# A minibinder on the strand and loops of a DUF1488 domain

The target was a DUF1488 domain-containing protein from unclassified Hyphomicrobiales, and the binder a designed protein of 71 residues.

Target sequence: MPLLTDPDSAFIRTERGVAFAMREGSTRQACLVTMEALQDMRTKYHADALETSEEEVFQARRPEIEAIARAKFDRGDLSDDGMVEVRAADIS

Starting binder sequence: MPPLTPEEQRFIELAKAVVEGDKEALEELKRSGFLGSDRLATWQNAPVAPKSPEEAERVARRIIANRRRKQ

Predicted complex (target, then binder):
Amino acid sequence: MPLLTDPDSAFIRTERGVAFAMREGSTRQACLVTMEALQDMRTKYHADALETSEEEVFQARRPEIEAIARAKFDRGDLSDDGMVEVRAADIS
Amino acid sequence: MPPLTPEEQRFIELAKAVVEGDKEALEELKRSGFLGSDRLATWQNAPVAPKSPEEAERVARRIIANRRRKQ
């Protein structure tokens, strides 16, 4: 069953990055994009605005981050805590 | 699927209780070390947390199944 965008579009800041939900049917699937990944995205895509916060980068690039998370979920790539983690290596 | 271990059974019980607001269950879950801090944060925040004890059980069972698959 594919991961779909959560219509609430909610997210939280955690120690390692930004956590957000996607939907697998009616079940929330927790995802995390790491700070390192957001910093890499800022460098690659927002080079003229490097003072942009990681949260602002997440909000601007959320569709791309979700596409990566969806691909990782489709191949069963979950952390030991059951999160789909989008890491810096995934941005390249 | 093999029967749940006592630790896995307890994890499911705690996961459901935390969603229902049981603060003692949350402290036990933290002390257990079963989940890392980023995952615990998501369990405590409504935007990302499971919405019901039934959803919490489904999510906890998924975590258990994923760990068993990796072993």

## The site

The binder sat across a strand of the target, from Ala19 to Leu32, and the loops beside it. One loop ran from Ala10 to Arg16, the other from Leu78 to Met83. The site was mixed in character: Asp80 and Asp81 were acidic, Arg16, Arg23 and Arg28 were basic, and Ile12, Phe20, Ala30 and Met83 offered greasy surface.

The binder met this site with three segments. Its helix 3 placed Asp38 near the target's Thr14 and Arg16. The loop after it ran along the strand, where the backbones of Ala46, Pro47 and Ala49 hydrogen-bonded to Arg28. Helix 4 reached the 78–81 loop.

The structures, and every gain or loss in binding described here, came from computation; nothing was measured at the bench. Each mutant was compared with the template, the best design so far, which at first was the starting binder.

## Helix 4 and the loop along the strand

R62Y was predicted to render the binder far less potent at binding the target, and the template was kept. In the template, Arg62 of the binder formed a salt bridge with the target's Glu24 and a hydrogen bond with Gln29. Tyrosine carries no positive charge to offer Glu24, but the model could not place the new ring with confidence. The contacts therefore left the size of the loss unexplained.

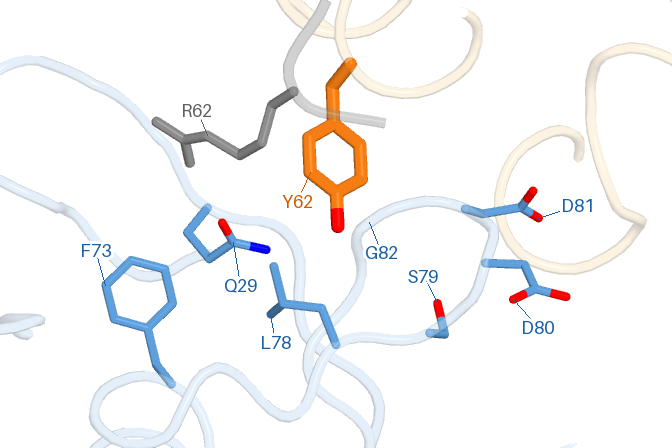
R62Y on binder helix 4, with the old side chain in gray, the new one in orange and target residues including Gln29, Phe73 and Leu78 in blue. These views use one predicted model apiece and draw its polar contacts as dashes; only those that persist from model to model count as bonds in the text.

The modeled complex suggested that K51R, versus the template, tightened binding to the target. Lys51 had lain against the target's Arg28, with Arg23 also near, an awkward meeting of like charges. Arg51 kept that position and that awkwardness, but its side chain added a hydrogen bond to the backbone of Ser26. The extra polar contact probably helped. Arg51 became part of the template.

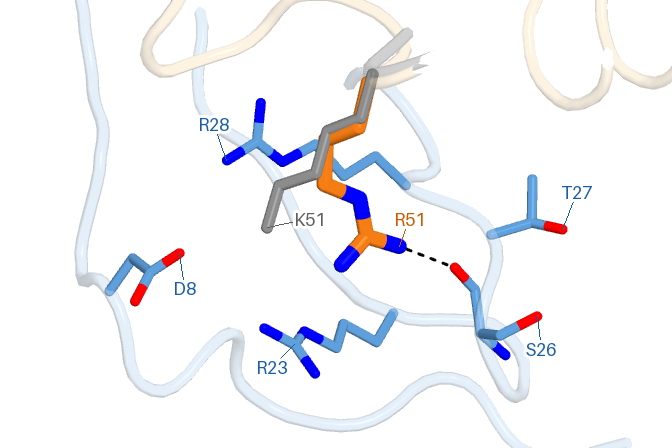
K51R in the binder loop, beside target residues Arg23, Ser26, Thr27 and Arg28.

## The Asp81 corner and the strand

In the L35I + R39E mutant, the bond with the target was predicted to be far weaker than in the template, so neither swap was kept. Leu35 had packed against the target's Asp81, and Ile35 only grazed it. Arg39 had packed on Asp81 and Met83 and hydrogen-bonded to the backbone of Asp81; Glu39 kept the packing alone. Elsewhere, Arg51 lost its contacts with Ser26 and Arg28. Placing a negative charge beside Asp81 was a likely source of harm, though the two swaps were not tested apart.

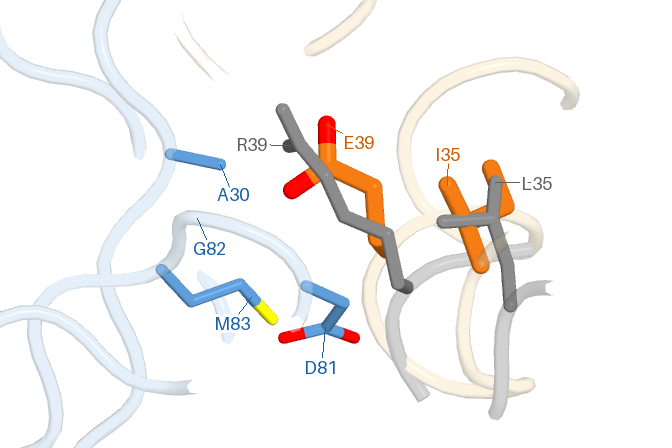
L35I and R39E, near target residues Ala30, Asp81, Gly82 and Met83.

Binding after R51I was predicted to be weaker, and Arg51 stayed in the template. Isoleucine gave up the hydrogen bond to the backbone of Ser26 and touched Arg28 only lightly. It also removed the like charge near Arg23 and Arg28, yet this brought no predicted benefit. The likeliest reading is that arginine's reach and polarity were worth more here than relief from repulsion.

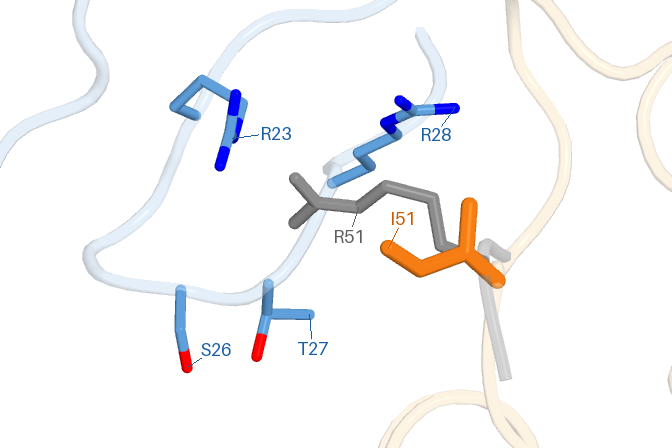
R51I in the binder loop, beside target residues Arg23, Ser26, Thr27 and Arg28.

## Helix 4 against the 78–81 loop

After F34V + R67Y, the binder was expected to show a large loss in affinity relative to the template, which was left unchanged. Phe34 had made only slight contact with the target's Asp81. Arg67 had done more: a salt bridge with Asp81, packing on Asp80 and a hydrogen bond to the backbone of Asp80. Neither new side chain was confidently placed. Losing a positive charge beside two aspartates may well have hurt, but the pair was not separated.

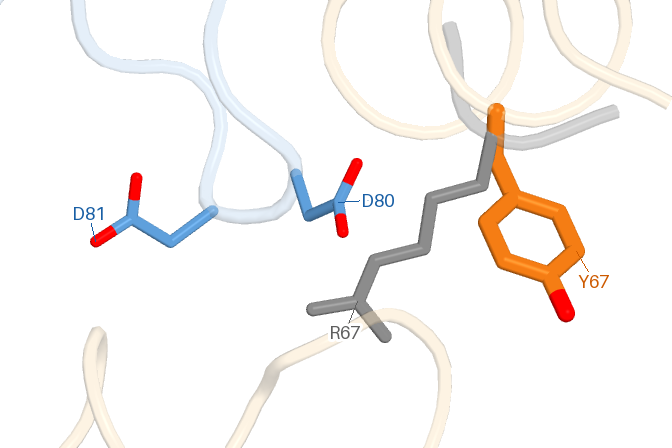
R67Y on binder helix 4, facing target residues Asp80 and Asp81.

T42Y + R69L was predicted to render the binder far less potent at binding the target, and both swaps were dropped. Tyr42 actually packed on more of the target than threonine had, reaching Ile12, Thr14, Ala19 and Met83. Arg69 had only brushed Gly76, and Leu69 made no lasting contact. Arg51 also exchanged its bond to Ser26 for a salt bridge with Asp8. These contacts did not explain the loss; the bulk of the tyrosine may have carried a cost that they do not show.

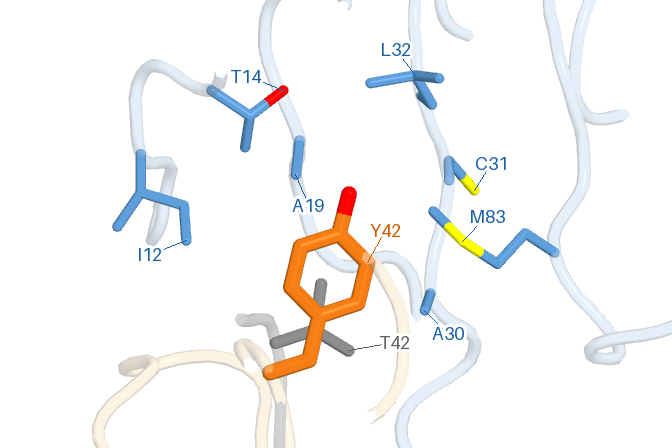
T42Y on binder helix 3, among target residues Ile12, Thr14, Ala19, Ala30 and Met83.

The modeled complex suggested that R58V + I63Y, versus the template, greatly loosened binding to the target. The template stood. Arg58 had hydrogen-bonded to the target's Thr27, which valine's side chain cannot do. Ile63 had packed against Asp81, and tyrosine is much larger. Neither replacement settled into a trustworthy position, so the loss could not be divided between them.

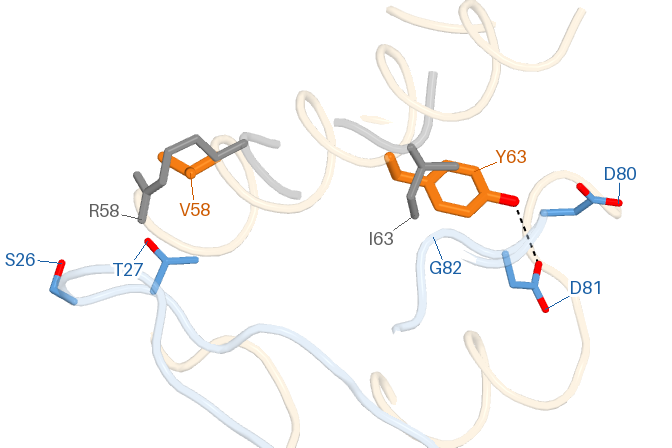
R58V and I63Y on binder helix 4, near target residues Thr27, Asp80 and Asp81.

In the F34W mutant, the bond with the target was predicted to be far weaker than in the template, so Phe34 was retained. Tryptophan touched Asp81 as lightly as phenylalanine had. The one recorded shift lay nearby, where the binder's Arg67 lost its salt bridge with Asp81. That loss of charge pairing may have contributed, but it seems a thin explanation for so large a drop.

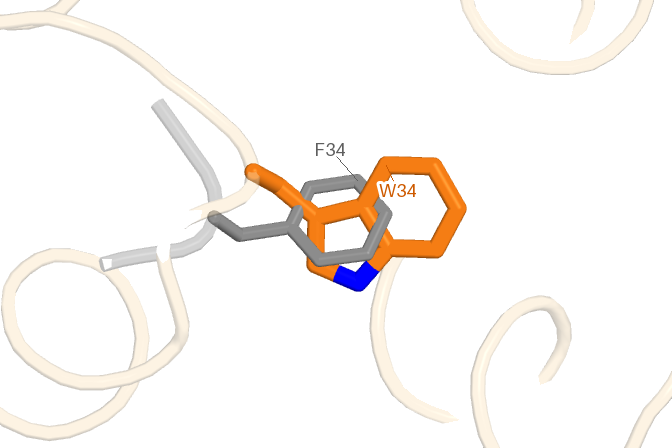
F34W in the binder loop, with no target residue close enough to be drawn.

Binding after N66Y was predicted to be much weaker, and asparagine remained in the template. The side chain of Asn66 had hydrogen-bonded to the backbone of the target's Ser79. Tyr66 packed on Leu78 instead and lost that bond. Thr42 gained packing on Ala30, without rescuing the result. A small polar side chain probably suited this stretch of exposed loop backbone better than a large ring.

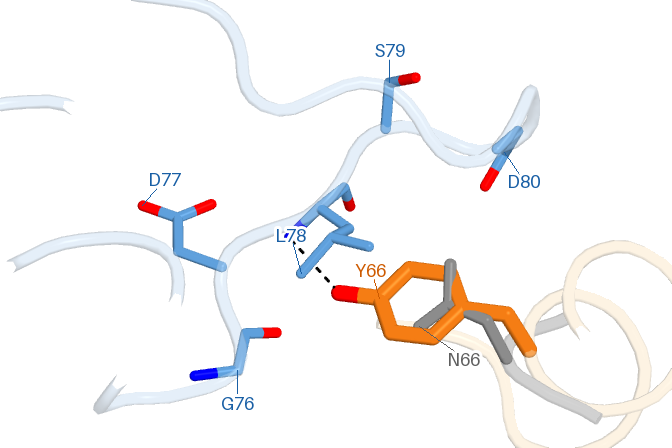
N66Y on binder helix 4, near target residues Leu78, Ser79 and Asp80.

After R67M + K70R, the binder was expected to show a large loss in affinity relative to the template, and neither swap was adopted. Met67 only skimmed Asp80 and Asp81, without arginine's hydrogen bond or salt bridge. Arg70 preserved what Lys70 had done, a salt bridge with Asp80 and a hydrogen bond to the backbone of Leu78, and added packing on Asp80. The missing charge at position 67 was therefore the likelier problem, though packing by Leu35 and Val48 also slipped.

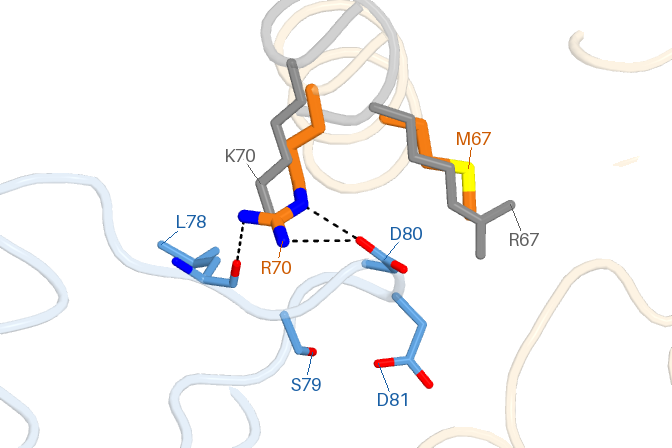
R67M and K70R on binder helix 4, facing target residues Leu78, Ser79, Asp80 and Asp81.

## The greasy patch at Ala30 and Met83

F34W + R39M was predicted to render the binder more potent at binding the target, and both swaps entered the template. Trp34 still barely reached Asp81. Met39 gave up arginine's hydrogen bond to the backbone of Asp81 but packed on Ala30, Asp81, Gly82 and Met83. Since F34W alone had fared badly, R39M evidently more than made up for it in the model. Methionine's greasy side chain probably suited Ala30 and Met83. The gain came despite the loss of Arg51's bond to Ser26.

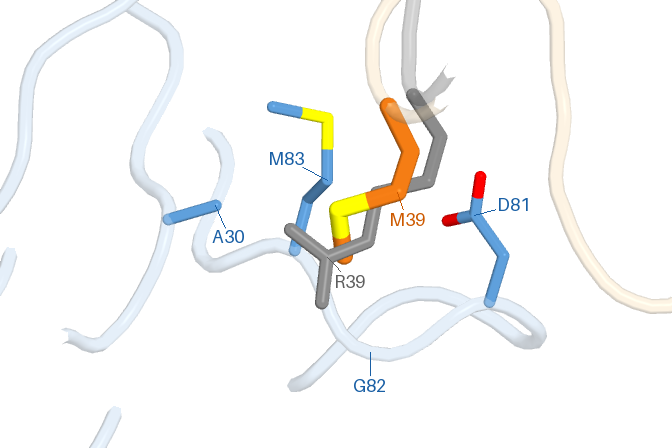
R39M on binder helix 3, against target residues Ala30, Asp81, Gly82 and Met83.

The modeled complex suggested that W43F + R62H, versus the template, tightened binding to the target, and both swaps were carried forward. Position 43 made no lasting contact with the target before or after. Arg62 had bridged to Glu24 and hydrogen-bonded to Gln29, while His62 only brushed Gln29, Phe73 and Leu78. Arg51 regained its bond to the backbone of Ser26 and lost its salt bridge with Asp8. The contacts did not clearly explain the gain, nor show which swap supplied it.

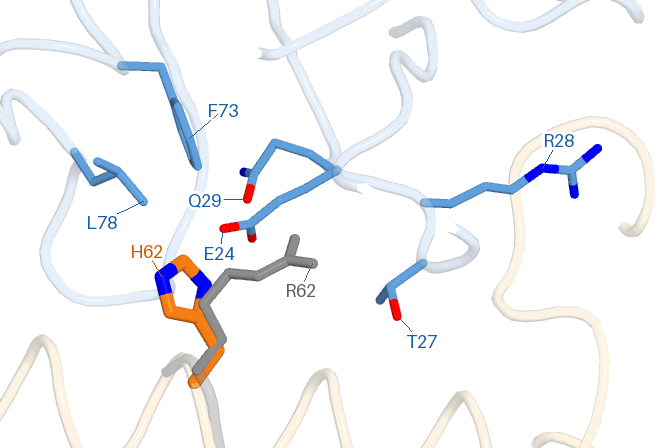
R62H on binder helix 4, near target residues Glu24, Gln29, Phe73 and Leu78.

In the W34M + I63Y mutant, the bond with the target was predicted to be far weaker than in the template, which was not altered. Trp34 had contributed little direct contact, whereas Ile63 had packed on Asp81. Neither new side chain was placed reliably. Tyrosine's bulk at position 63 was a reasonable suspect, but the pairing left it unproven.

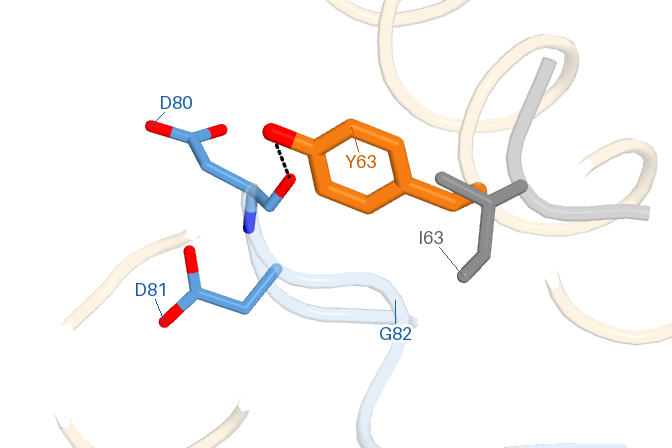
I63Y on binder helix 4, near target residues Asp80, Asp81 and Gly82.

## Helix 3 against Thr14 to Arg16

Binding after A41M + H62I was predicted to be much weaker, and both positions kept their template residues. Met41 made only light contact with Ile12, Arg13 and Thr14, and Ile62 only with Leu78. Meanwhile, the binder's Asp38 lost its hydrogen bond to the backbone of Glu15, and Arg67 lost its packing on Asp80. The larger side chain at position 41 may have disturbed Asp38 nearby, but the swaps were not separated.

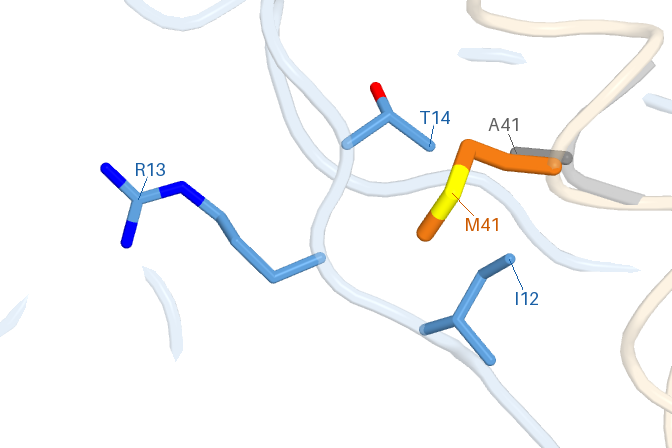
A41M on binder helix 3, beside target residues Ile12, Arg13 and Thr14.

After D38E + M39Q, the binder was expected to show a large loss in affinity relative to the template, so neither swap was accepted. Asp38 had formed a salt bridge with Arg16 and hydrogen bonds to Thr14 and to the backbones of Glu15 and Arg16. Met39 had packed on Ala30, Asp81 and Met83. Both replacements were uncertainly placed. Polar glutamine may have suited the greasy patch poorly, but this pair could not show it.

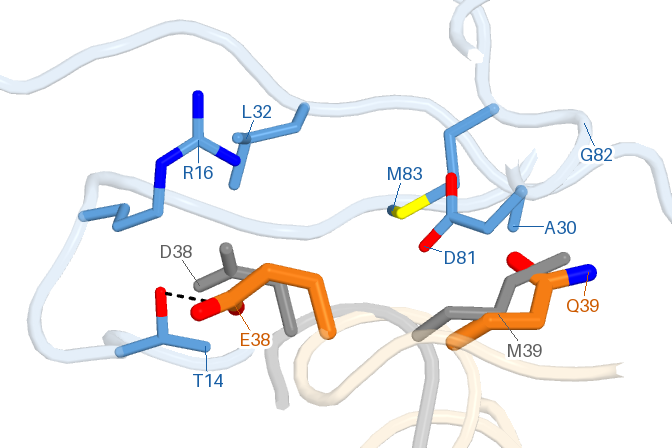
D38E and M39Q on binder helix 3, near target residues Thr14, Arg16, Ala30 and Met83.

D38E alone was predicted to render the binder far less potent at binding the target, and Asp38 was kept. Glu38 retained the salt bridge with Arg16, the hydrogen bond to its backbone and the packing around it. It lost the hydrogen bonds to Thr14 and to the backbone of Glu15, and the neighboring Ser37 lost its own bond to Glu15. The charge was unchanged, so the longer side chain was probably the trouble.

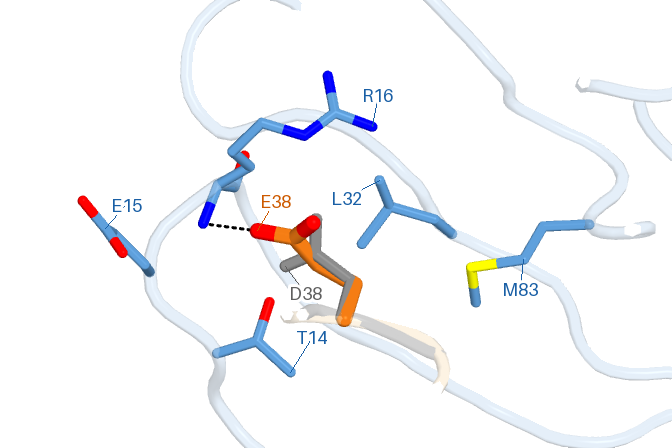
D38E on binder helix 3, among target residues Thr14, Glu15, Arg16, Leu32 and Met83.

The modeled complex suggested that N45Q + I63S, versus the template, greatly loosened binding to the target, and the template remained in place. Asn45 had packed on Ile12, and Ile63 on Asp81. Neither new side chain had a dependable position. Serine is too small to replace isoleucine's packing, which may account for part of the loss; the share due to N45Q stayed unknown.

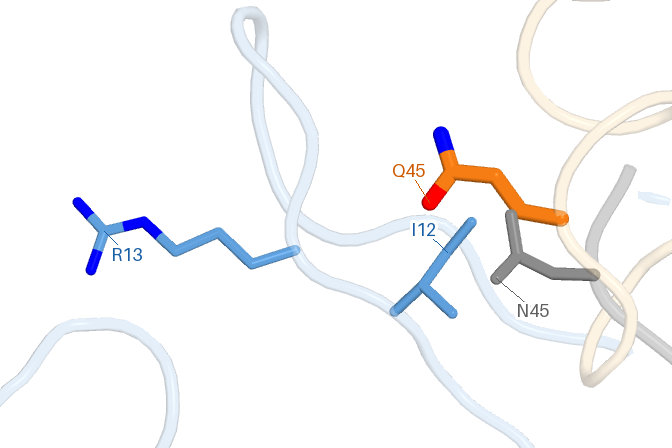
N45Q in the binder loop, near target residues Ile12 and Arg13.

## The assembled interface

The best design carried K51R, F34W, R39M, W43F and R62H, and was predicted to bind far better than the starting binder.

Final binder sequence: MPPLTPEEQRFIELAKAVVEGDKEALEELKRSGWLGSDMLATFQNAPVAPRSPEEAERVARHIIANRRRKQ

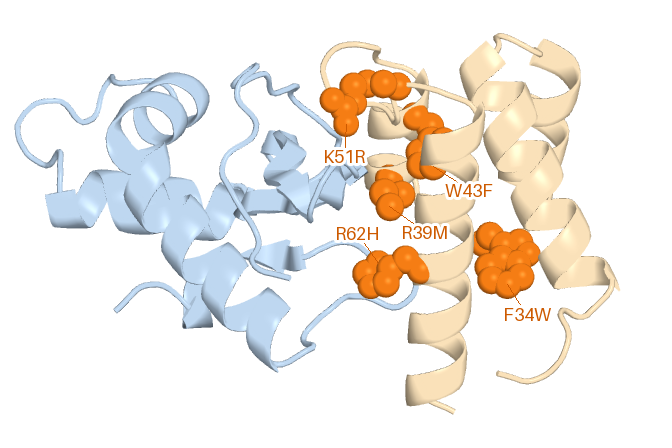
The whole final complex, with the target in pale blue, the binder in pale orange and the side chains that differ from the start as orange spheres.

## What this target wants from a binder

The predictions favor a short acid at position 38, where aspartate answers Arg16 and also bonds to Thr14 and Glu15. Glutamate kept the charge and still lost heavily on its own. At position 39 they favor greasy methionine against Ala30 and Met83. Glutamate and glutamine there both belonged to losing pairs, so the case against them is weaker.

Along the strand, arginine is preferred at position 51, where both lysine and isoleucine were predicted to be inferior. The neighboring loop should keep its backbone bonds to Arg28.

On helix 4, the 78–81 loop calls for small, polar Asn66 and basic side chains at positions 67 and 70. Both replacements of Arg67 lost heavily, though always in company, and K70R was never judged alone. Ile63 also looks worth keeping: tyrosine and serine fared badly there, again only in pairs.

The predictions advise against added acid near Asp81 and against tyrosine on helix 4, where it lost heavily alone at positions 62 and 66. Trp34 is best treated as a partner of Met39, since it was unfavorable without it. The benefit of His62 cannot be separated from that of Phe43. More contact is not a sufficient goal either, as T42Y + R69L showed.